The starting design is an 85-residue helical minibinder against thioredoxin from Bacillus.

Target sequence: MPVYRVTDMNFNESVFRGTTPVLVEFTAGWCKPCKELASIIEKISDDKKEEAEFYIADVDECYAIAAKYRITALPTVIVFKDGQQISKHEGLATREKLLELLGV

Starting design: DEGEYSEKERKIFRRFEKLLEKNPEELSEEEVDEIIGMILILAMRRVQEYGYSFEEEFEKFYKKLSKKFGGKIADKVVKLFFEDQ

Predicted starting complex, target first:
Amino acid sequence: MPVYRVTDMNFNESVFRGTTPVLVEFTAGWCKPCKELASIIEKISDDKKEEAEFYIADVDECYAIAAKYRITALPTVIVFKDGQQISKHEGLATREKLLELLGV
Amino acid sequence: DEGEYSEKERKIFRRFEKLLEKNPEELSEEEVDEIIGMILILAMRRVQEYGYSFEEEFEKFYKKLSKKFGGKIADKVVKLFFEDQ
């Protein structure tokens, strides 16, 4: 399953649509470690497509959402479930850490 | 200013200047969040580019801009970033 982009325009509709956990990576084009984390997330999305959903939020296109979730460092991963933020992680993370944050 | 800004950063400044033309009471909640997000992104970019402290850059931009906006925006920034320390 591909990892889709969200923006300020469609964030709520995308992230809060279902009942499975949703992982969002906050990133930017000028953020080199973000690319490494995105690669790990893409591999997880292939393995866990029926257990979780995965999105990328480019902070240069998500100003209001970045403020709402207090994004102060990149990369940052937030996991949502049932309309609620359940975890937040700043910096690089291993596959194992990301699976732990997702609860899968 | 400290160095040259990218085209993407210049777009942010132009959008910000447009918002500054408004009376603070005319700003929507989304526009207020947008302003705060612009400050966050500018600060994070300068951390990456120059190795500055995020907190110092955020406060610098916030202080420069808070003179233009009323207490409603300032209170939101304080609640979001300074009361959770």
């Amino acid at each position: 399953m591909p990892v889709y982009r969200v923006t300020d325009m469609n964030f709520n509709e995308s992230v809060f649509r279902g009942t499975t956990p949703v992982l969002v990576e906050f990133t930017a084009g000028w953020c080199k470690p973000c690319k490494e984390l995105a690669s790990i997330i893409e591999k997880i999305s292939d393995d866990k497509k029926e257990e979780a959903e995965f999105y990328i939020a480019d902070v240069d296109e998500c100003y209001a959402i970045a403020a709402k979730y207090r994004i102060t460092a990149l990369p940052t991963v937030i996991v949502f479930k049932d309309g609620q933020q359940i975890s937040k992680h700043e910096g690089l993370a291993t596959r194992e850490k990301l699976l732990e944050l997702l609860g899968v | 200013d400290e160095g040259e800004y990218s085209e993407k950063e210049r777009k942010i400044f132009r959008r910000f200047e447009k918002l500054l033309e408004k009376n603070p009471e005319e700003l929507s909640e989304e526009e207020v969040d947008e302003i705060i997000g612009m400050i966050l992104i500018l600060a994070m970019r300068r951390v990456q580019e120059y190795g500055y402290s995020f907190e110092e850059e955020f406060e610098k931009f916030y202080k420069k801009l808070s003179k233009k906006f009323g207490g409603k925006i300032a209170d939101k920034v304080v609640k979001l970033f300074f009361e959770d320390q």

The binder's second helix makes most of the contacts. Its D33, E34, I36, M38, L40 and I41 lie against the target helix carrying Y63, A64 and A67. Further along, binder M44 meets the target loop from I71 to L74, while R45 and Q48 rest on target W30. The first helix reaches target D60 and Y63, and the third reaches target R70 and T72. All structures and binding outcomes here are computed, and none has been measured.

## Mutant 1: M38→L + L40→I

Binder M38 rests on target Y63, and L40 on target A67. This mutant should bind less avidly than the parent sequence. It has no reliably modelled position on the target, so its contacts cannot be read. Isoleucine branches close to the backbone and may fit A67 less well than leucine, but the two replacements are not separated here.

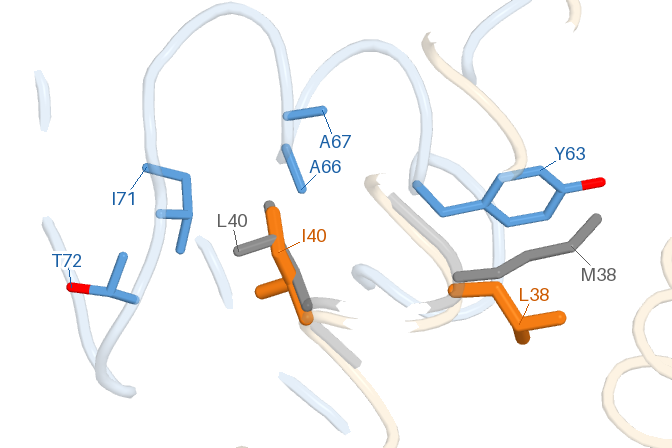
M38→L + L40→I near target Y63 and A67, with old side chains in gray, new ones in orange and target residues in blue. Here and below, any dashes link polar atoms that lie close in one sampled model; a bond that most other predictions lack is treated as absent in the text.

## Mutant 2: I41→V + L80→I + E83→G

Binder I41 contacts target V59 and Y63, L80 makes a backbone hydrogen bond to target R70, and E83 has no consistent partner. With these replacements, binding is predicted to strengthen. V41 keeps the same partners with a smaller side chain, I80 lies against R70, and G83 just grazes it. The hydrophobic fit may be better, though no single replacement can take the credit. This becomes the parent sequence.

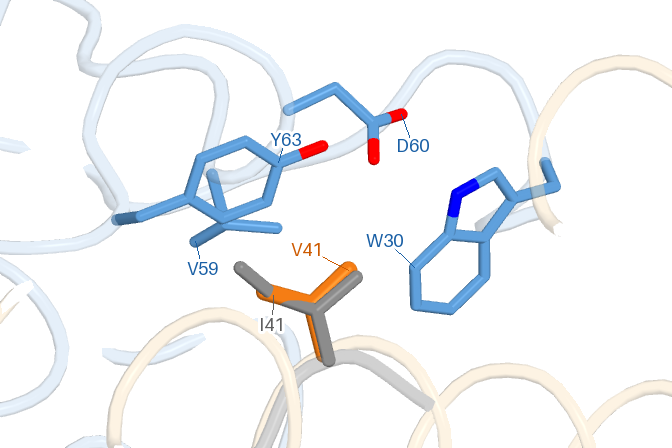
I41→V beside target V59 and Y63.

## Mutant 3: L40→K

Binder L40 covers target A67. The binder with L40→K is predicted to underperform the parent sequence by a wide margin, and no dependable binding pose emerges. Alanine offers only a methyl group, so the likely problem is a charge placed against a nonpolar surface.

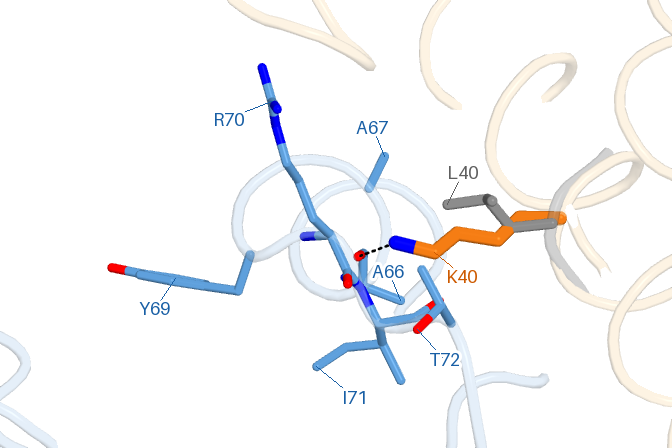
L40→K near target A67, R70 and I71.

## Mutant 4: I12→Y + V41→P + Q48→F

In the starting design binder I12 touches target Y63. V41 contacts target V59 and Y63, and Q48 lies on target W30. The prediction for this set is strongly affinity-reducing, and the binder's placement becomes uncertain. Proline is the natural suspect, since it removes a backbone hydrogen bond in the middle of the main binding helix, but either aromatic could contribute.

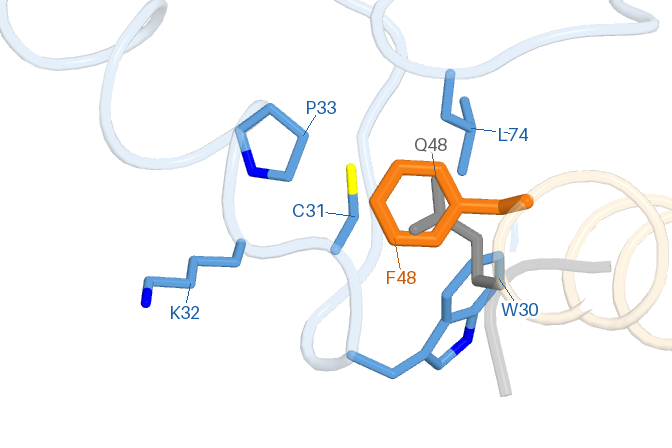
Q48→F near target W30, P33 and L74.

## Mutant 5: F13→L + E30→F

Binder F13 has no regular contact with the target, and E30 only brushes target A64. In the model, the binder ends up binding better. F30 now lies against target D8, M9 and A64, while L13 stays out of the interface. The ring probably adds buried surface and removes a negative charge near target D8, although L13 could help indirectly. Both replacements are carried forward.

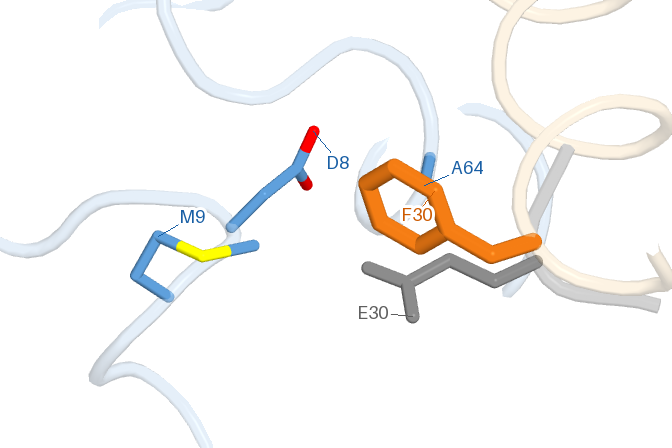
E30→F beside target D8, M9 and A64.

## Mutant 6: D33→N

Binder D33 sits against target A64. This replacement is predicted to compromise affinity. N33 still touches A64, but binder F30 loses target M9 and binder I80 loses target R70. Asparagine is nearly the same shape as aspartate, so a small shift of the whole binder seems more likely than a local clash.

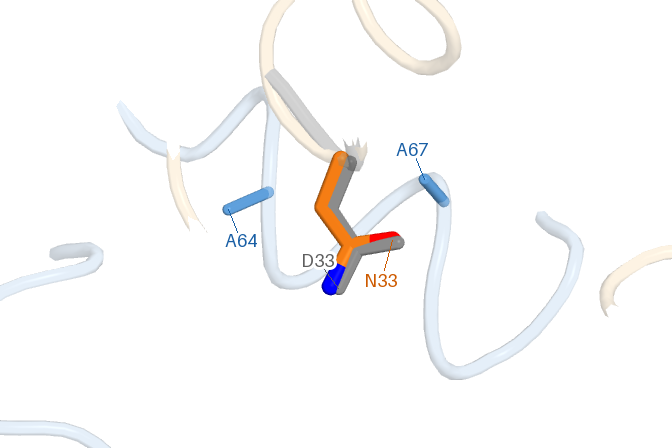
D33→N near target A64 and A67.

## Mutant 7: M38→L

Binder M38 lies on the ring of target Y63. The M38→L mutant should bind more avidly than the parent sequence. L38 keeps that contact and binder I12 regains its own with Y63, while binder E34 eases away from the ring and F30 loses target M9. The less flexible leucine may give the tyrosine a firmer seat. This also points to L40→I as the trouble in mutant 1, though the parent differed then. L38 is kept.

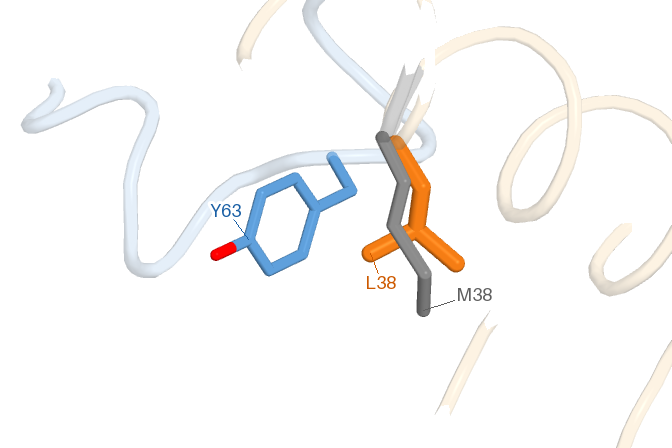
M38→L against target Y63.

## Mutant 8: N23→K + E31→Q + Q48→N

Binder N23 and E31 have no steady target partners. Q48 rests on target W30 and, in this parent, hydrogen-bonds to the backbone of target L74. When the three replacements are applied, binding should strengthen. N48 stays on W30 without the hydrogen bond, K23 and Q31 remain off the interface, and binder R45 gains a salt bridge to target D60. That bridge or the binder's less negative charge may explain the gain. All three pass into the parent sequence.

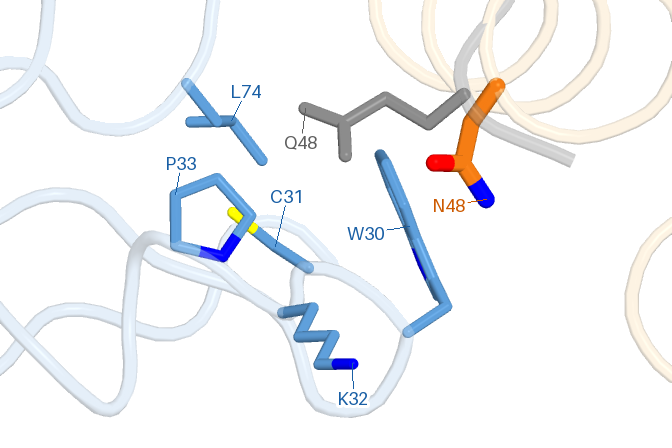
Q48→N near target W30 and L74.

## Mutant 9: F30→Q + I36→V

Binder F30 contacts target D8 and A64, and I36 contacts target A67. This binder is expected to underperform the parent sequence. Q30 only skims its partners, while V36 still reaches A67. Binder K79 gains a backbone hydrogen bond to target R70, but binder D84 loses its salt bridge there. The loss fits the idea from mutant 5 that a ring is useful at position 30, though the smaller valine may share the blame.

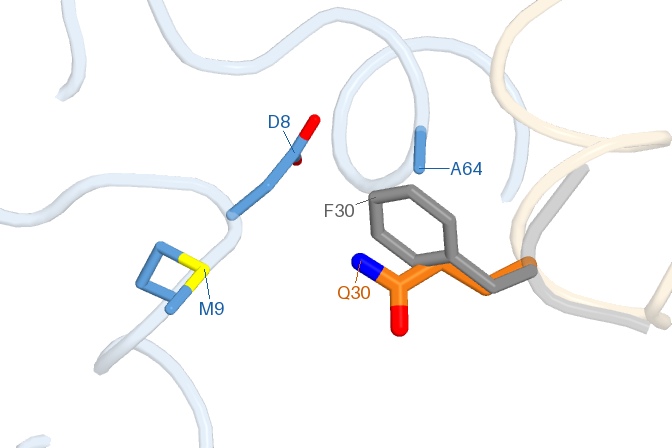
F30→Q near target D8, M9 and A64.

## Mutant 10: D33→N

Binder D33 still rests on target A64, now in a parent that includes mutants 7 and 8. The replacement is predicted to be roughly affinity-neutral. N33 keeps the contact and nothing changes elsewhere. Set beside mutant 6, this suggests that the value of the charge depends on the surrounding sequence. The parent sequence retains D33.

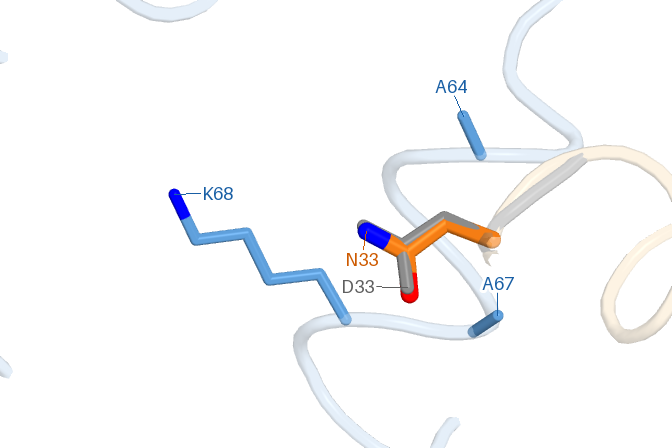
D33→N beside target A64, A67 and K68.

## Mutant 11: D33→N + A74→L + V77→Y

Binder D33 touches target A64, while binder A74 and V77, in the third helix, have no stable target contacts. The binder ends up with worse predicted binding. N33 stays on A64 and neither larger residue engages the target, yet binder I12 loses target Y63. Since D33→N alone is neutral in this parent, the added bulk probably disturbs how the binder's helices fit together.

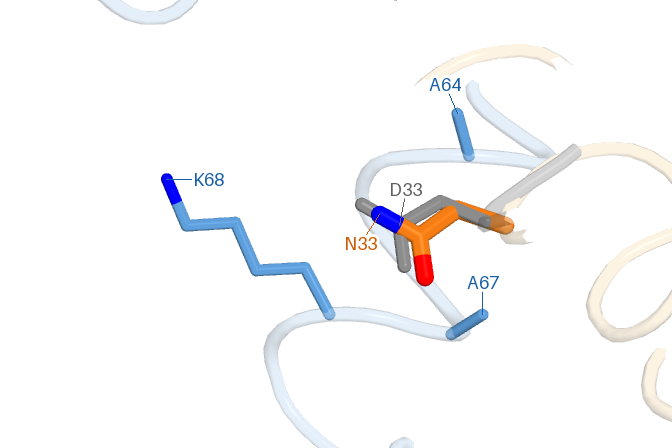
D33→N, one of this mutant's replacements, near target A64 and A67.

## Mutant 12: D33→N + K60→F + L65→I

Binder D33 contacts target A64, and binder K60 and L65 sit in the third helix with no lasting hold on the target. This combination is predicted to compromise affinity severely. N33 keeps its contact, F60 and I65 make none, and binder I12 again leaves target Y63. The contacts do not explain so large a drop, which may come from the third-helix replacements altering the fold.

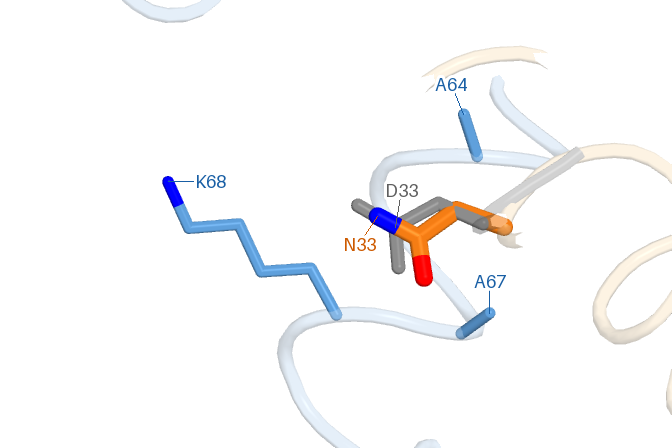
D33→N with target A64, A67 and K68 nearby.

## Mutant 13: V77→Y

Binder V77 has no consistent contact with the target. The V77→Y mutant should bind less avidly than the parent sequence. Y77 finds no target partner either, but binder M44 loses target L74. The large ring may nudge the neighboring binding helix, and this replacement could be enough to account for mutant 11.

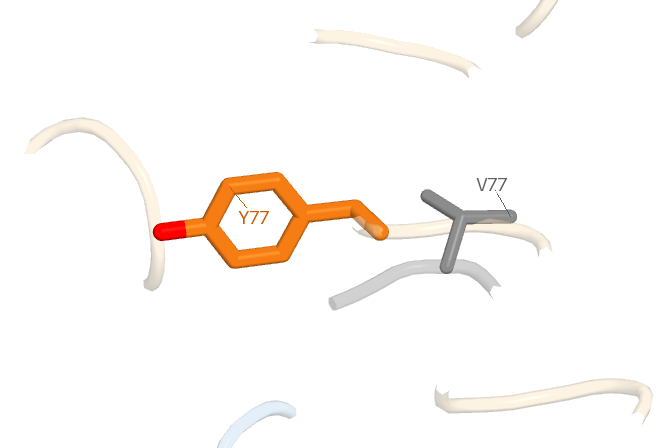
V77→Y, with no target residue close enough to be drawn.

## Mutant 14: R46→L

Binder R46 lies on the main binding helix but makes no steady target contact. When R46→L is applied, binding should weaken sharply. L46 does not engage the target, and binder D84 loses its salt bridge to target R70. The arginine may hold the binder's own structure together, but the interface contacts leave the size of the effect unexplained.

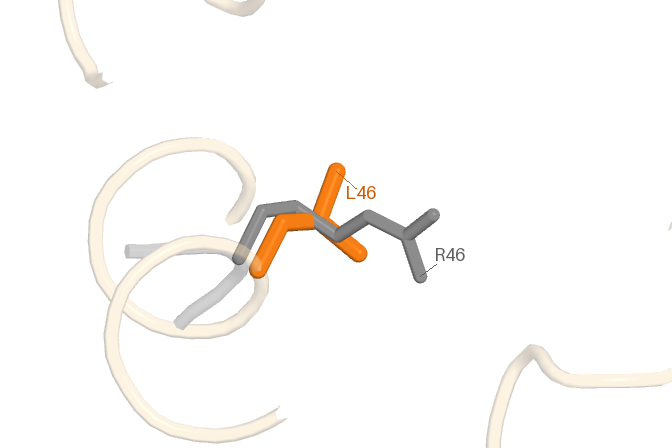
R46→L, with no target residue near enough to appear.

## Mutant 15: M44→Y

Binder M44 nestles among target I71, T72, A73 and L74. The binder with M44→Y is predicted to fall far short of the parent sequence. Y44 contacts target W30 and T72 and hydrogen-bonds to the T72 backbone, but gives up I71, A73 and L74. Binder F54 also loses T72, and new contacts from binder K8, D33 and E34 do not compensate. Flexible methionine can apparently follow this loop in a way a rigid ring cannot.

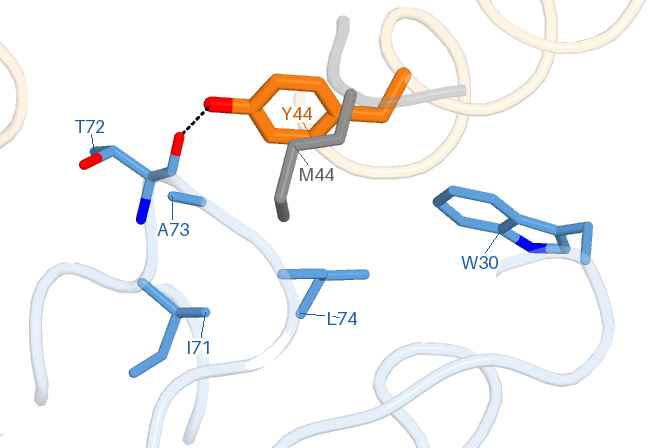
M44→Y beside target W30 and the loop from I71 to L74.

## Mutant 16: D33→V + E34→K

Binder D33 lies on target A64, and E34 lightly touches target Y63 and A64. The computed verdict is strongly affinity-reducing. V33 keeps A64 and K34 settles on Y63, but binder I12, F30 and I80 lose target Y63, D8 and R70 respectively. Valine is a poor helix former, and the pair turns an acidic patch positive near target K68. Either effect could unseat the helix.

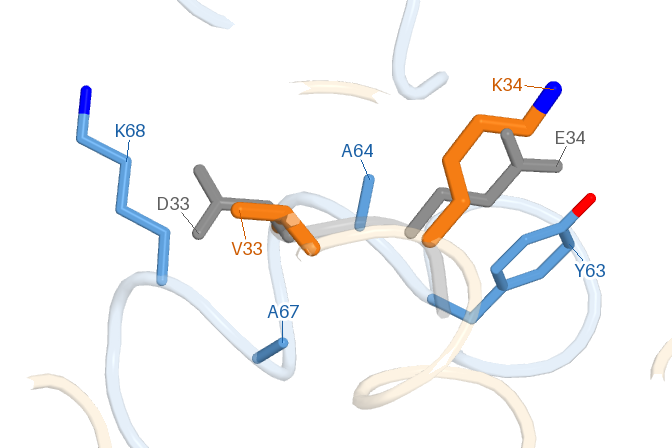
D33→V + E34→K near target Y63, A64 and K68.

## Mutant 17: E34→R + L38→Q + L40→M

Binder E34 grazes target Y63 and A64, L38 rests on Y63, and L40 covers target A67. The binder ends up binding far worse in the model. R34 remains marginal, Q38 stays on Y63, and M40 extends from A67 to target R70 and I71. Binder K8, K79 and I80 gain contacts, but I12 loses Y63 and D84 loses its bridge to R70. Extra contacts evidently need not mean a better fit, and the polar residue beside Y63 is one plausible cause.

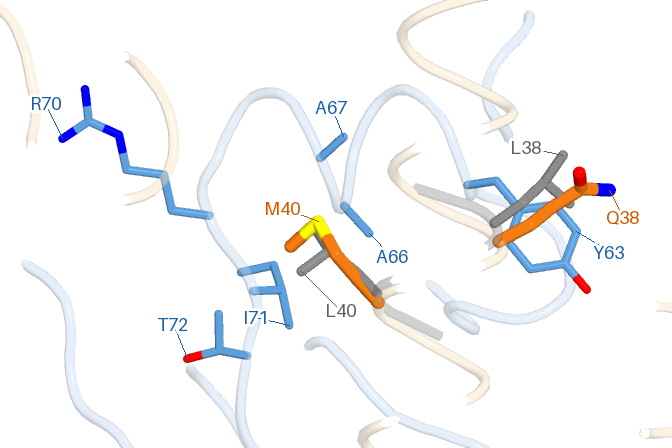
L38→Q + L40→M near target Y63, A67, R70 and I71.

## Mutant 18: L38→Q

Binder L38 sits against target Y63. This single replacement is predicted to compromise affinity heavily. Q38 still touches the ring and binder E34 moves onto it, but binder I12 loses Y63 and D84 loses target R70. The same losses appear in mutant 17, so Q38 could explain that result alone. The tyrosine seems to need a nonpolar neighbor here, with leucine preferred over methionine.

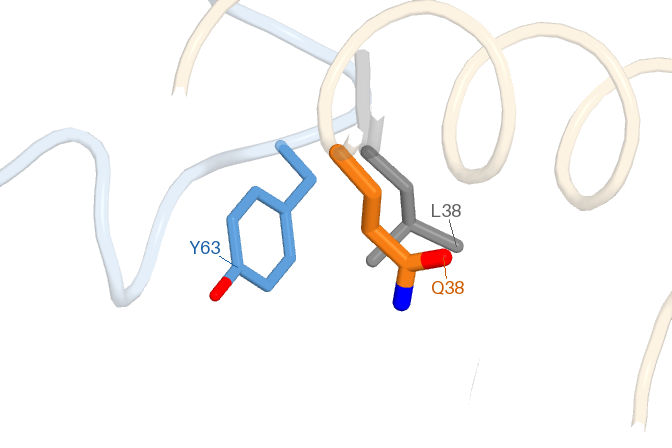
L38→Q against target Y63.

## What the target wants

The best design is mutant 8, which also carries the replacements of mutants 2, 5 and 7. It is predicted to bind far better than the starting design, with a confidently modelled interface.

Final design: DEGEYSEKERKILRRFEKLLEKKPEELSEFQVDEIIGLILVLAMRRVNEYGYSFEEEFEKFYKKLSKKFGGKIADKVVKIFFGDQ

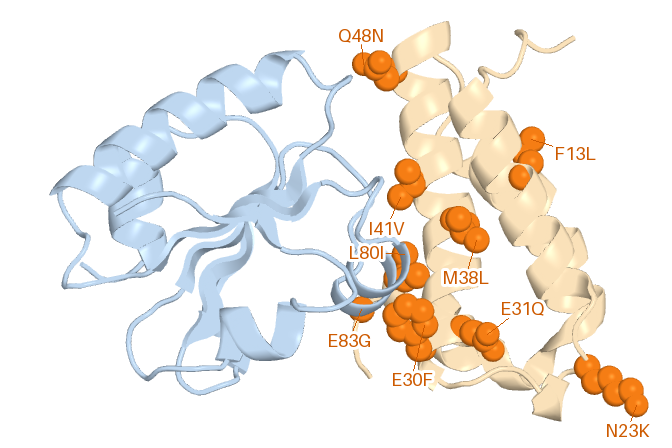
The final complex, with the target in pale blue, the binder in pale orange and the side chains that differ from the start as orange spheres.

The predictions favor an unbroken second helix with aliphatic side chains facing the target. Binder L38 and V41, helped by I12, surround target Y63, while I36 and L40 cover target A67. Flexible M44 fits the target loop from I71 to L74, with binder F54 alongside at T72. At the edges, the favored design has an aromatic at binder position 30 over target D8 and A64, aspartate at 33, N48 on target W30 and I80 on target R70. Salt bridges join binder R45 to target D60 and binder D84 to target R70.

The predictions argue against glutamine at binder position 38, lysine at 40 and tyrosine at 44. With less certainty, because they come in combinations, they also disfavor proline at 41, isoleucine at 40 and a positive residue at 34. Positions away from the interface matter too, and the models favor keeping arginine at 46 and a small side chain at 77.